The target is a DUF2442 domain-containing protein from Bacillota, possibly a single domain of it.

Target sequence: MNGRKIISAEINDGNPNAINVKLDNGVLLMLELTPKLHDPKFAEIQTLHLPRTDGSRVYWTNGASLSLDALMALLTDETGSENNT

Starting design, a 69-residue minibinder: PSKEVLEVMEEFTKAVEEAKKEPTIEKQTELAFKKMNEVYKKHRPVIAAARPELTKFVNKLQLDLIESN

The predicted pose of the binder on its target:
């Protein structure tokens, strides 16, 4: 996602723990914020604040913010060792 | 995973497979997003009970879709 800009960020209608992030190449992502909820600023946003963007990050009025790299990291899962049968 | 979780995973997989028929990445992610959102609405209790596992699954599907283009 190098050099991409964020066009929009909004609350997901079907999954309130997620936000919808649209990029300037038309890609639309459903991004779960659940891994961030240990941080009190992010726990607060699920009920009180709407996401906004300036093109480079998503931010909320309480001071929480996520860069595009941090947003993409939400999708990157550790693919650990394969299980033996 | 439980029977209910496997059914949800299958619905997510079908949603992405249908979306891959679209001609552009924009349309593919738009359709996949719409269909996956319907799965979330339909199966809220199952997803809430298995959120980490299902989130990993959905994350992988989205990454695979984006990387295929």
């Amino acid at each position: 996602m190098n050099g991409r800009k964020i066009i929009s960020a909004e609350i997901n209608d079907g999954n309130p723990n997620a936000i919808n992030v649209k990029l300037d190449n038309g890609v639309l992502l459903m991004l779960e914020l659940t891994p961030k909820l240990h941080d009190p600023k992010f726990a607060e946003i699920q009920t009180l604040h709407l996401p906004r963007t300036d093109g480079s990050r998503v931010y909320w009025t309480n001071g929480a913010s996520l860069s595009l790299d941090a947003l993409m990291a939400l999708l990157t899962d550790e693919t650990g060792s394969e299980n033996n049968t | 995973p439980s029977k209910e979780v496997l059914e949800v995973m299958e619905e997510f997989t079908k949603a992405v497979e249908e979306a891959k028929k679209e001609p552009t990445i924009e349309k593919q992610t738009e359709l996949a997003f719409k269909k996956m959102n319907e799965v979330y609405k339909k199966h809220r209790p199952v997803i809430a009970a298995a959120r980490p596992e299902l989130t990993k699954f959905v994350n992988k599907l989205q990454l695979d879709l984006i990387e295929s283009n």

The target's site centres on a hydrophobic strand, Val27 to Met30, flanked by a polar loop, Asn12 to Asn15, and a helix bearing Leu75 and Thr76. The binder meets all of these with its second helix. The structures and binding changes described here are computational predictions, not experimental observations. All mutations are in the binder.

## Trial 1: Position 63

Leu63Ile leaves predicted binding about the same and is not kept. Either side chain rests against target Leu75 and Thr76, so this patch seems indifferent to where the chain branches.

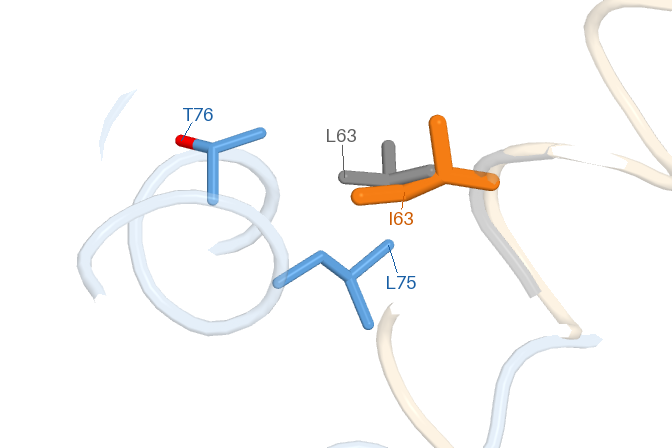
Leu63Ile beside target Leu75 and Thr76, with the old side chain gray, the new one orange and target residues blue. These views use one predicted model apiece and draw its polar contacts as dashes; the description keeps to bonds found in a majority of the models.

## Trial 2: Position 63 again

With Leu63Ala, predicted binding is weaker, and leucine stays. Alanine no longer reaches target Leu75 or Thr76. Although binder Tyr40 gains a hydrogen bond to target Asn15, covering this patch appears to take more than a methyl group.

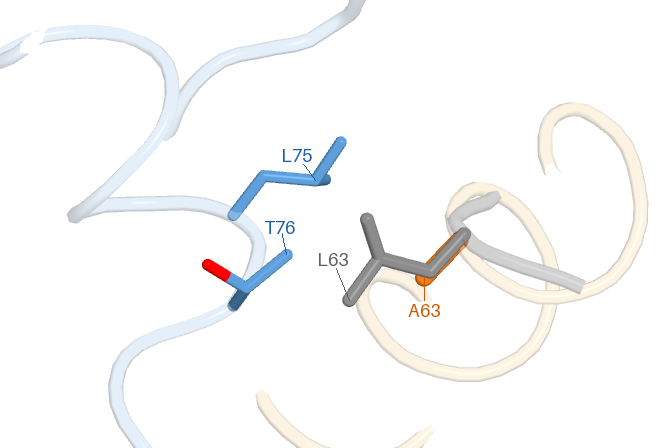
Leu63Ala beside target Leu75 and Thr76.

## Trial 3: Positions 33, 40, 41 and 66

Phe33Tyr, Tyr40Ile, Lys41Tyr and Ile66Met together are predicted to be damaging and are dropped. Tyr33 gains a hydrogen bond to target Asn20 but leaves Leu29, while Met66 keeps isoleucine's partners. Ile40 loses target Asn15, and Tyr41 gives up both the salt bridge to target Asp13 and contact with Gly14. Withdrawal from the polar loop is a plausible cause.

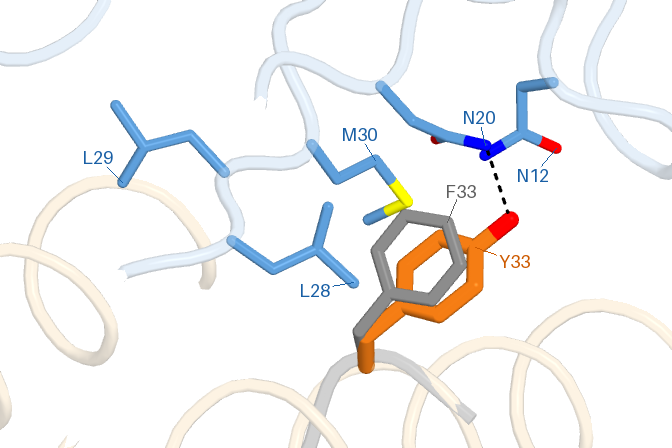
Phe33Tyr near target Asn20, Leu28, Leu29 and Met30.

## Trial 4: Positions 4, 33, 41 and 57

Glu4Ala, Phe33Val, Lys41Arg and Phe57His together are predicted to be advantageous, and all enter the working design. The smaller Val33 keeps target Leu28 and Met30 but leaves Asn20 and Leu29, and Arg41 preserves the salt bridge to target Asp13. Binder Asn37 adds a hydrogen bond to that aspartate, and both it and Tyr40 now touch target Gly14. Positions 4 and 57 make no lasting contact. A closer fit to the loop may explain the gain, but no single mutation can be credited.

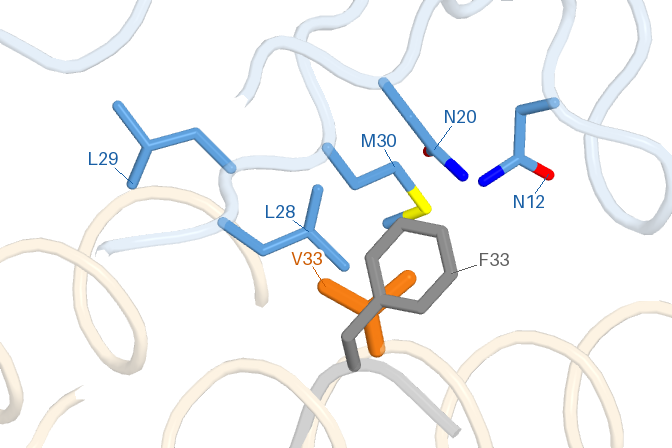
Phe33Val near target Asn20, Leu28, Leu29 and Met30.

## Trial 5: Position 1

With Pro1Ser, computed binding goes up, and serine joins the working design. Neither residue at the binder's N-terminus steadily touches the target, so the contacts do not explain this.

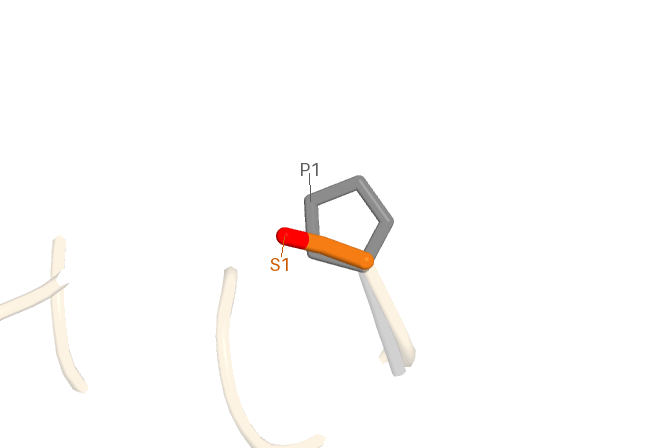
Pro1Ser, with no target residue close enough to draw.

## Trial 6: Positions 37, 40, 41 and 59

With Asn37Val, Tyr40His, Arg41Tyr and Asn59Trp, the modelled interface deteriorates, and none is kept. Val37 cannot make asparagine's hydrogen bonds to target Asn12 and Asp13, His40 loses target Met30, and Tyr41 forfeits the salt bridge. Trp59 reaches target Leu31 and Met72 but loses the hydrogen bond to the Leu74 backbone, as binder Arg44 does with target Gly14. The added nonpolar contact apparently cannot repay these polar losses.

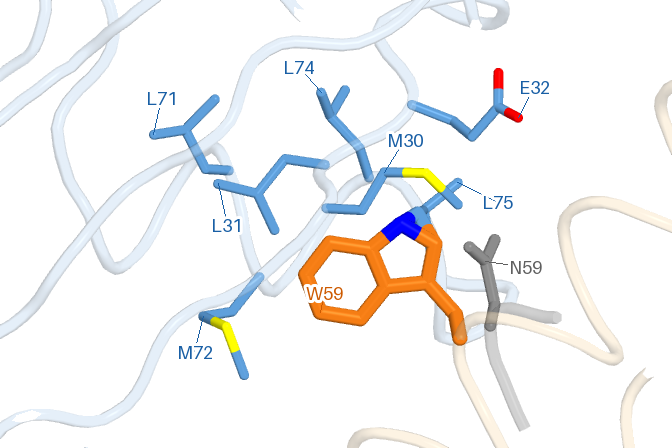
Asn59Trp near target Leu31, Met72, Leu74 and Leu75.

## Trial 7: Positions 30, 37, 51 and 59

Glu30Gln, Asn37His, Arg51Tyr and Asn59Glu make predicted binding far weaker and are discarded. The binder cannot be placed reliably, so its new contacts are unknown. Tyr51 lacks the charge that paired with target Glu32, and Glu59 would not normally donate a hydrogen bond to the target's Leu74 backbone. Either could contribute.

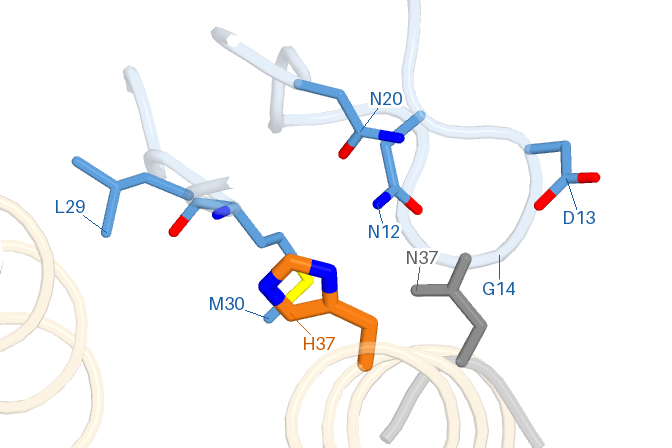
Asn37His, laid onto the earlier design's pose, near target Asn12, Asp13 and Gly14.

## Trial 8: Position 67

Glu67Lys is predicted to be tolerated, without gain, and is not adopted. Neither side chain engages the target from this end of the second helix, which may be why reversing the charge matters little.

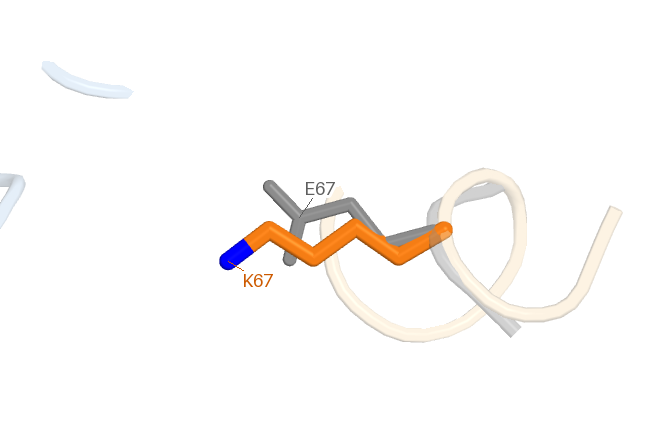
Glu67Lys, with no target residue near enough to show.

## Trial 9: Position 63 revisited

Leu63Ile, now in the updated working design, again leaves computed binding level. Here leucine touches only target Thr76, whereas isoleucine also reaches Leu75. The extra contact brings no evident benefit, and leucine remains.

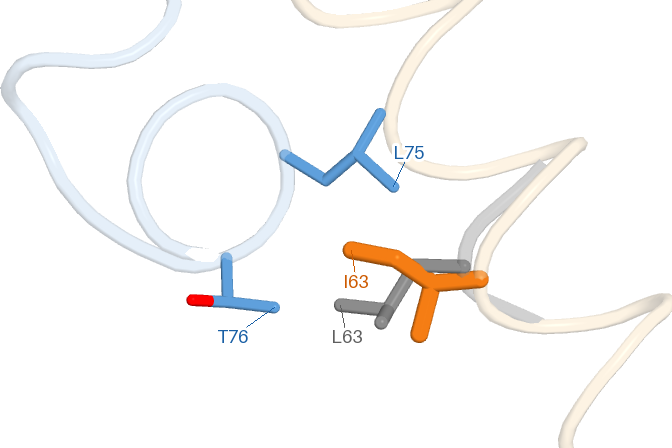
Leu63Ile next to target Leu75 and Thr76.

## Trial 10: Position 14

After Lys14Ala, the modelled interaction is essentially unchanged, so lysine stays. This first-helix position has no stable target partner in either form. Elsewhere, binder Lys56 picks up target Asp77, while Leu63 slips off target Thr76.

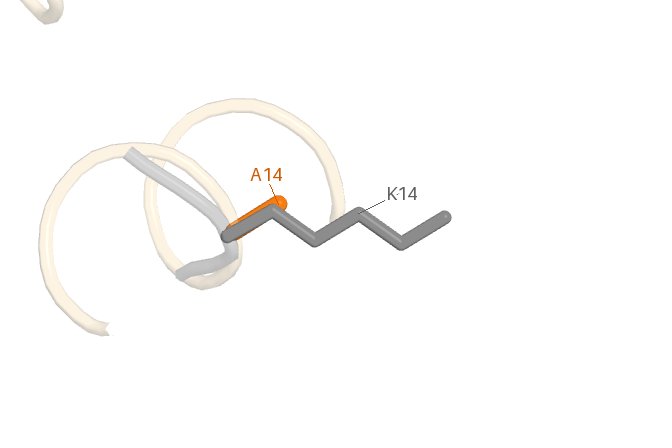
Lys14Ala, with no target residue close enough to draw.

## Trial 11: Position 36

Met36Leu makes little difference to predicted binding and is not carried forward. Both residues lie against target Met30, suggesting that either medium-sized hydrophobic side chain serves.

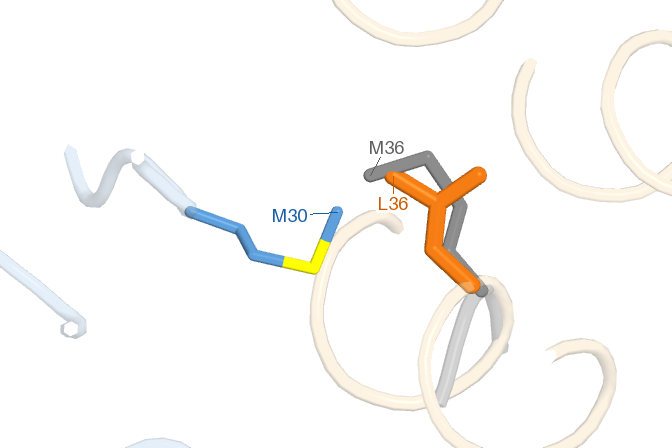
Met36Leu beside target Met30.

## Trial 12: Position 37

With Asn37Gln, computed binding holds steady, and asparagine stays. The longer amide keeps the hydrogen bond to target Asn12 and also bonds to Asn20 and the Asp13 backbone, while leaving Gly14. The loop seems to accept either amide.

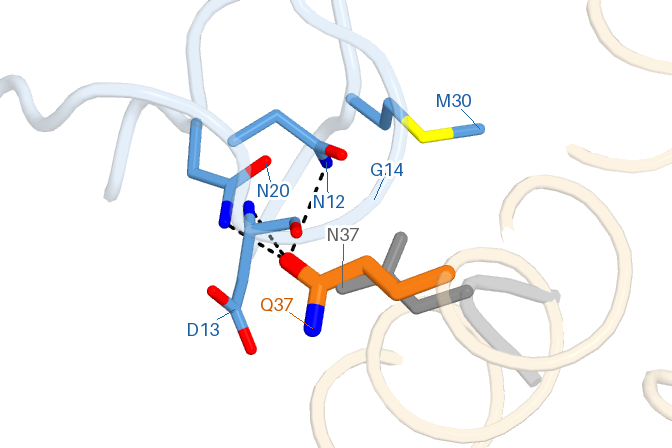
Asn37Gln near target Asn12, Asp13, Gly14 and Asn20.

## Trial 13: Position 51

Arg51Gln is predicted to be neutral and is not kept. The salt bridge to target Glu32 gives way to hydrogen bonds with Glu32 and Thr34. A positive charge thus appears dispensable here when another polar contact replaces it.

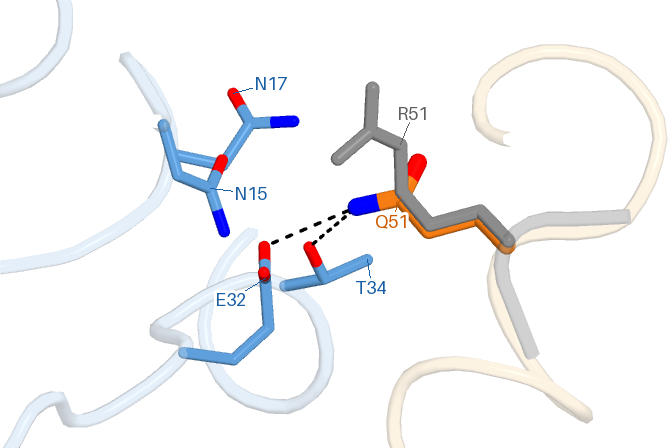
Arg51Gln near target Glu32 and Thr34.

## Trial 14: Positions 51, 59, 62 and 66

With Arg51Ser, Asn59Phe, Gln62Trp and Ile66Leu, computed binding goes down sharply, and the set is dropped. Ser51 no longer reaches target Glu32, and Leu66 loses target Met1. Phe59 and Trp62 spread across more surface but give up hydrogen bonds to the target backbone at Leu74 and Met30, respectively. Binder Glu26 also loses its salt bridge to target Lys22, and Val33 leaves target Met30. The rings may be poor substitutes for well-placed amides, though their effect is not isolated.

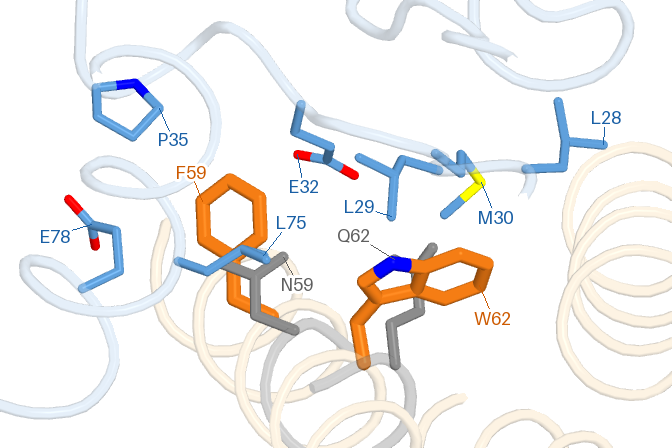
Asn59Phe and Gln62Trp near target Leu28, Met30, Glu32 and Leu75.

## Trial 15: Positions 13, 29, 58 and 66

With Thr13Glu, Thr29Ser, Val58Ala and Ile66Leu, the modelled interaction gets weaker, so the working design stands. Ser29 retains the hydrogen bond to the target's Leu28 backbone, and Leu66 still meets target Met1 and Leu29. Position 13 stays out of contact, while Ala58 loses a glancing touch on target Met30. Binder Tyr40 switches its hydrogen bond from target Asn15 to Glu32, and binder Glu26 loses its salt bridge. These shifts identify no clear cause.

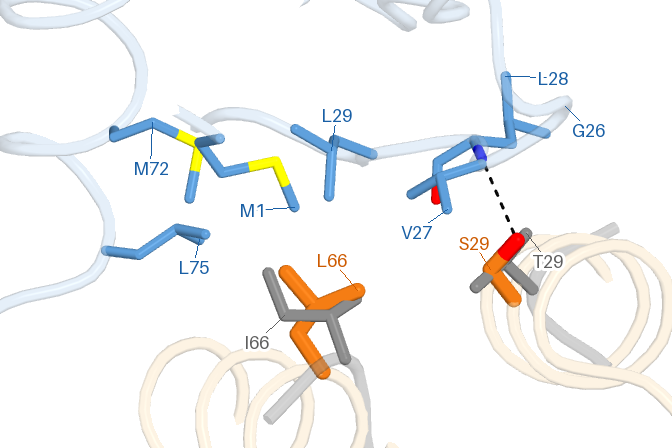
Ile66Leu and Thr29Ser near target Met1, Val27, Leu28 and Leu29.

## Trial 16: Positions 29, 51, 58 and 62

Thr29Tyr, Arg51His, Val58Phe and Gln62Phe are predicted to be severely damaging and are discarded. No dependable bound arrangement emerges. In the working design, Thr29 and Gln62 hydrogen-bond to the target backbone at Leu28 and Met30, so bulky rings might both break those bonds and crowd the helix off the strand.

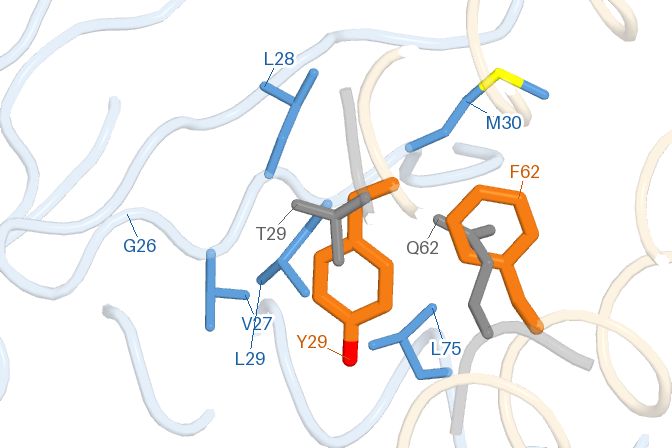
Thr29Tyr and Gln62Phe near target Val27, Leu28, Leu29 and Met30.

## Trial 17: Position 66

Ile66Leu alone leaves predicted binding much as it was and is not adopted. Leucine keeps target Met1 and Leu29 and adds Val27, while binder Gln62 gains target Leu75. The salt bridge from binder Glu26 to target Lys22 disappears again, so neither that loss nor this mutation seems sufficient to explain trials 14 and 15.

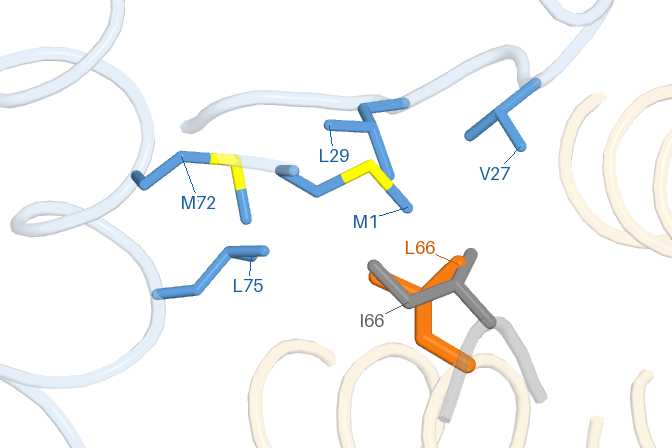
Ile66Leu near target Met1, Val27 and Leu29.

## The final design

The best design comes from trial 5 and carries Pro1Ser, Glu4Ala, Phe33Val, Lys41Arg and Phe57His. Its predicted binding is far stronger than the starting design's, and its interface is modelled with confidence.

Final sequence: SSKAVLEVMEEFTKAVEEAKKEPTIEKQTELAVKKMNEVYRKHRPVIAAARPELTKHVNKLQLDLIESN

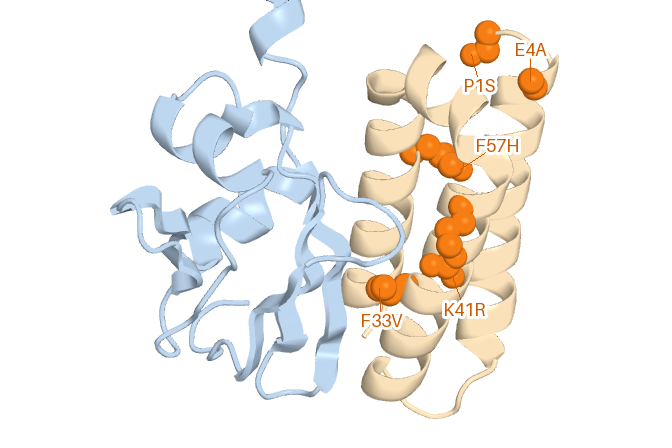
The final complex, with the target pale blue, the binder pale orange and side chains that differ from the start as orange spheres.

## What this target wants

The predictions favor a helix that covers the target's hydrophobic strand while hydrogen-bonding to exposed backbone. Binder positions 25, 33, 36, 63 and 66 supply the nonpolar cover, and medium-sized aliphatic side chains serve well. Thr29, Asn59 and Gln62 supply the bonds to the target backbone through compact polar groups.

Facing the target's polar loop, the favored binder has an amide at 37, tyrosine at 40, a positive charge at 41 and arginine at 44. Position 51 can meet target Glu32 with arginine or glutamine.

The predictions argue against shrinking position 63 to alanine. They also disfavor trading the polar residues at 29, 37, 41, 59 and 62 for aromatic or hydrophobic ones, although that evidence comes entirely from combined mutations.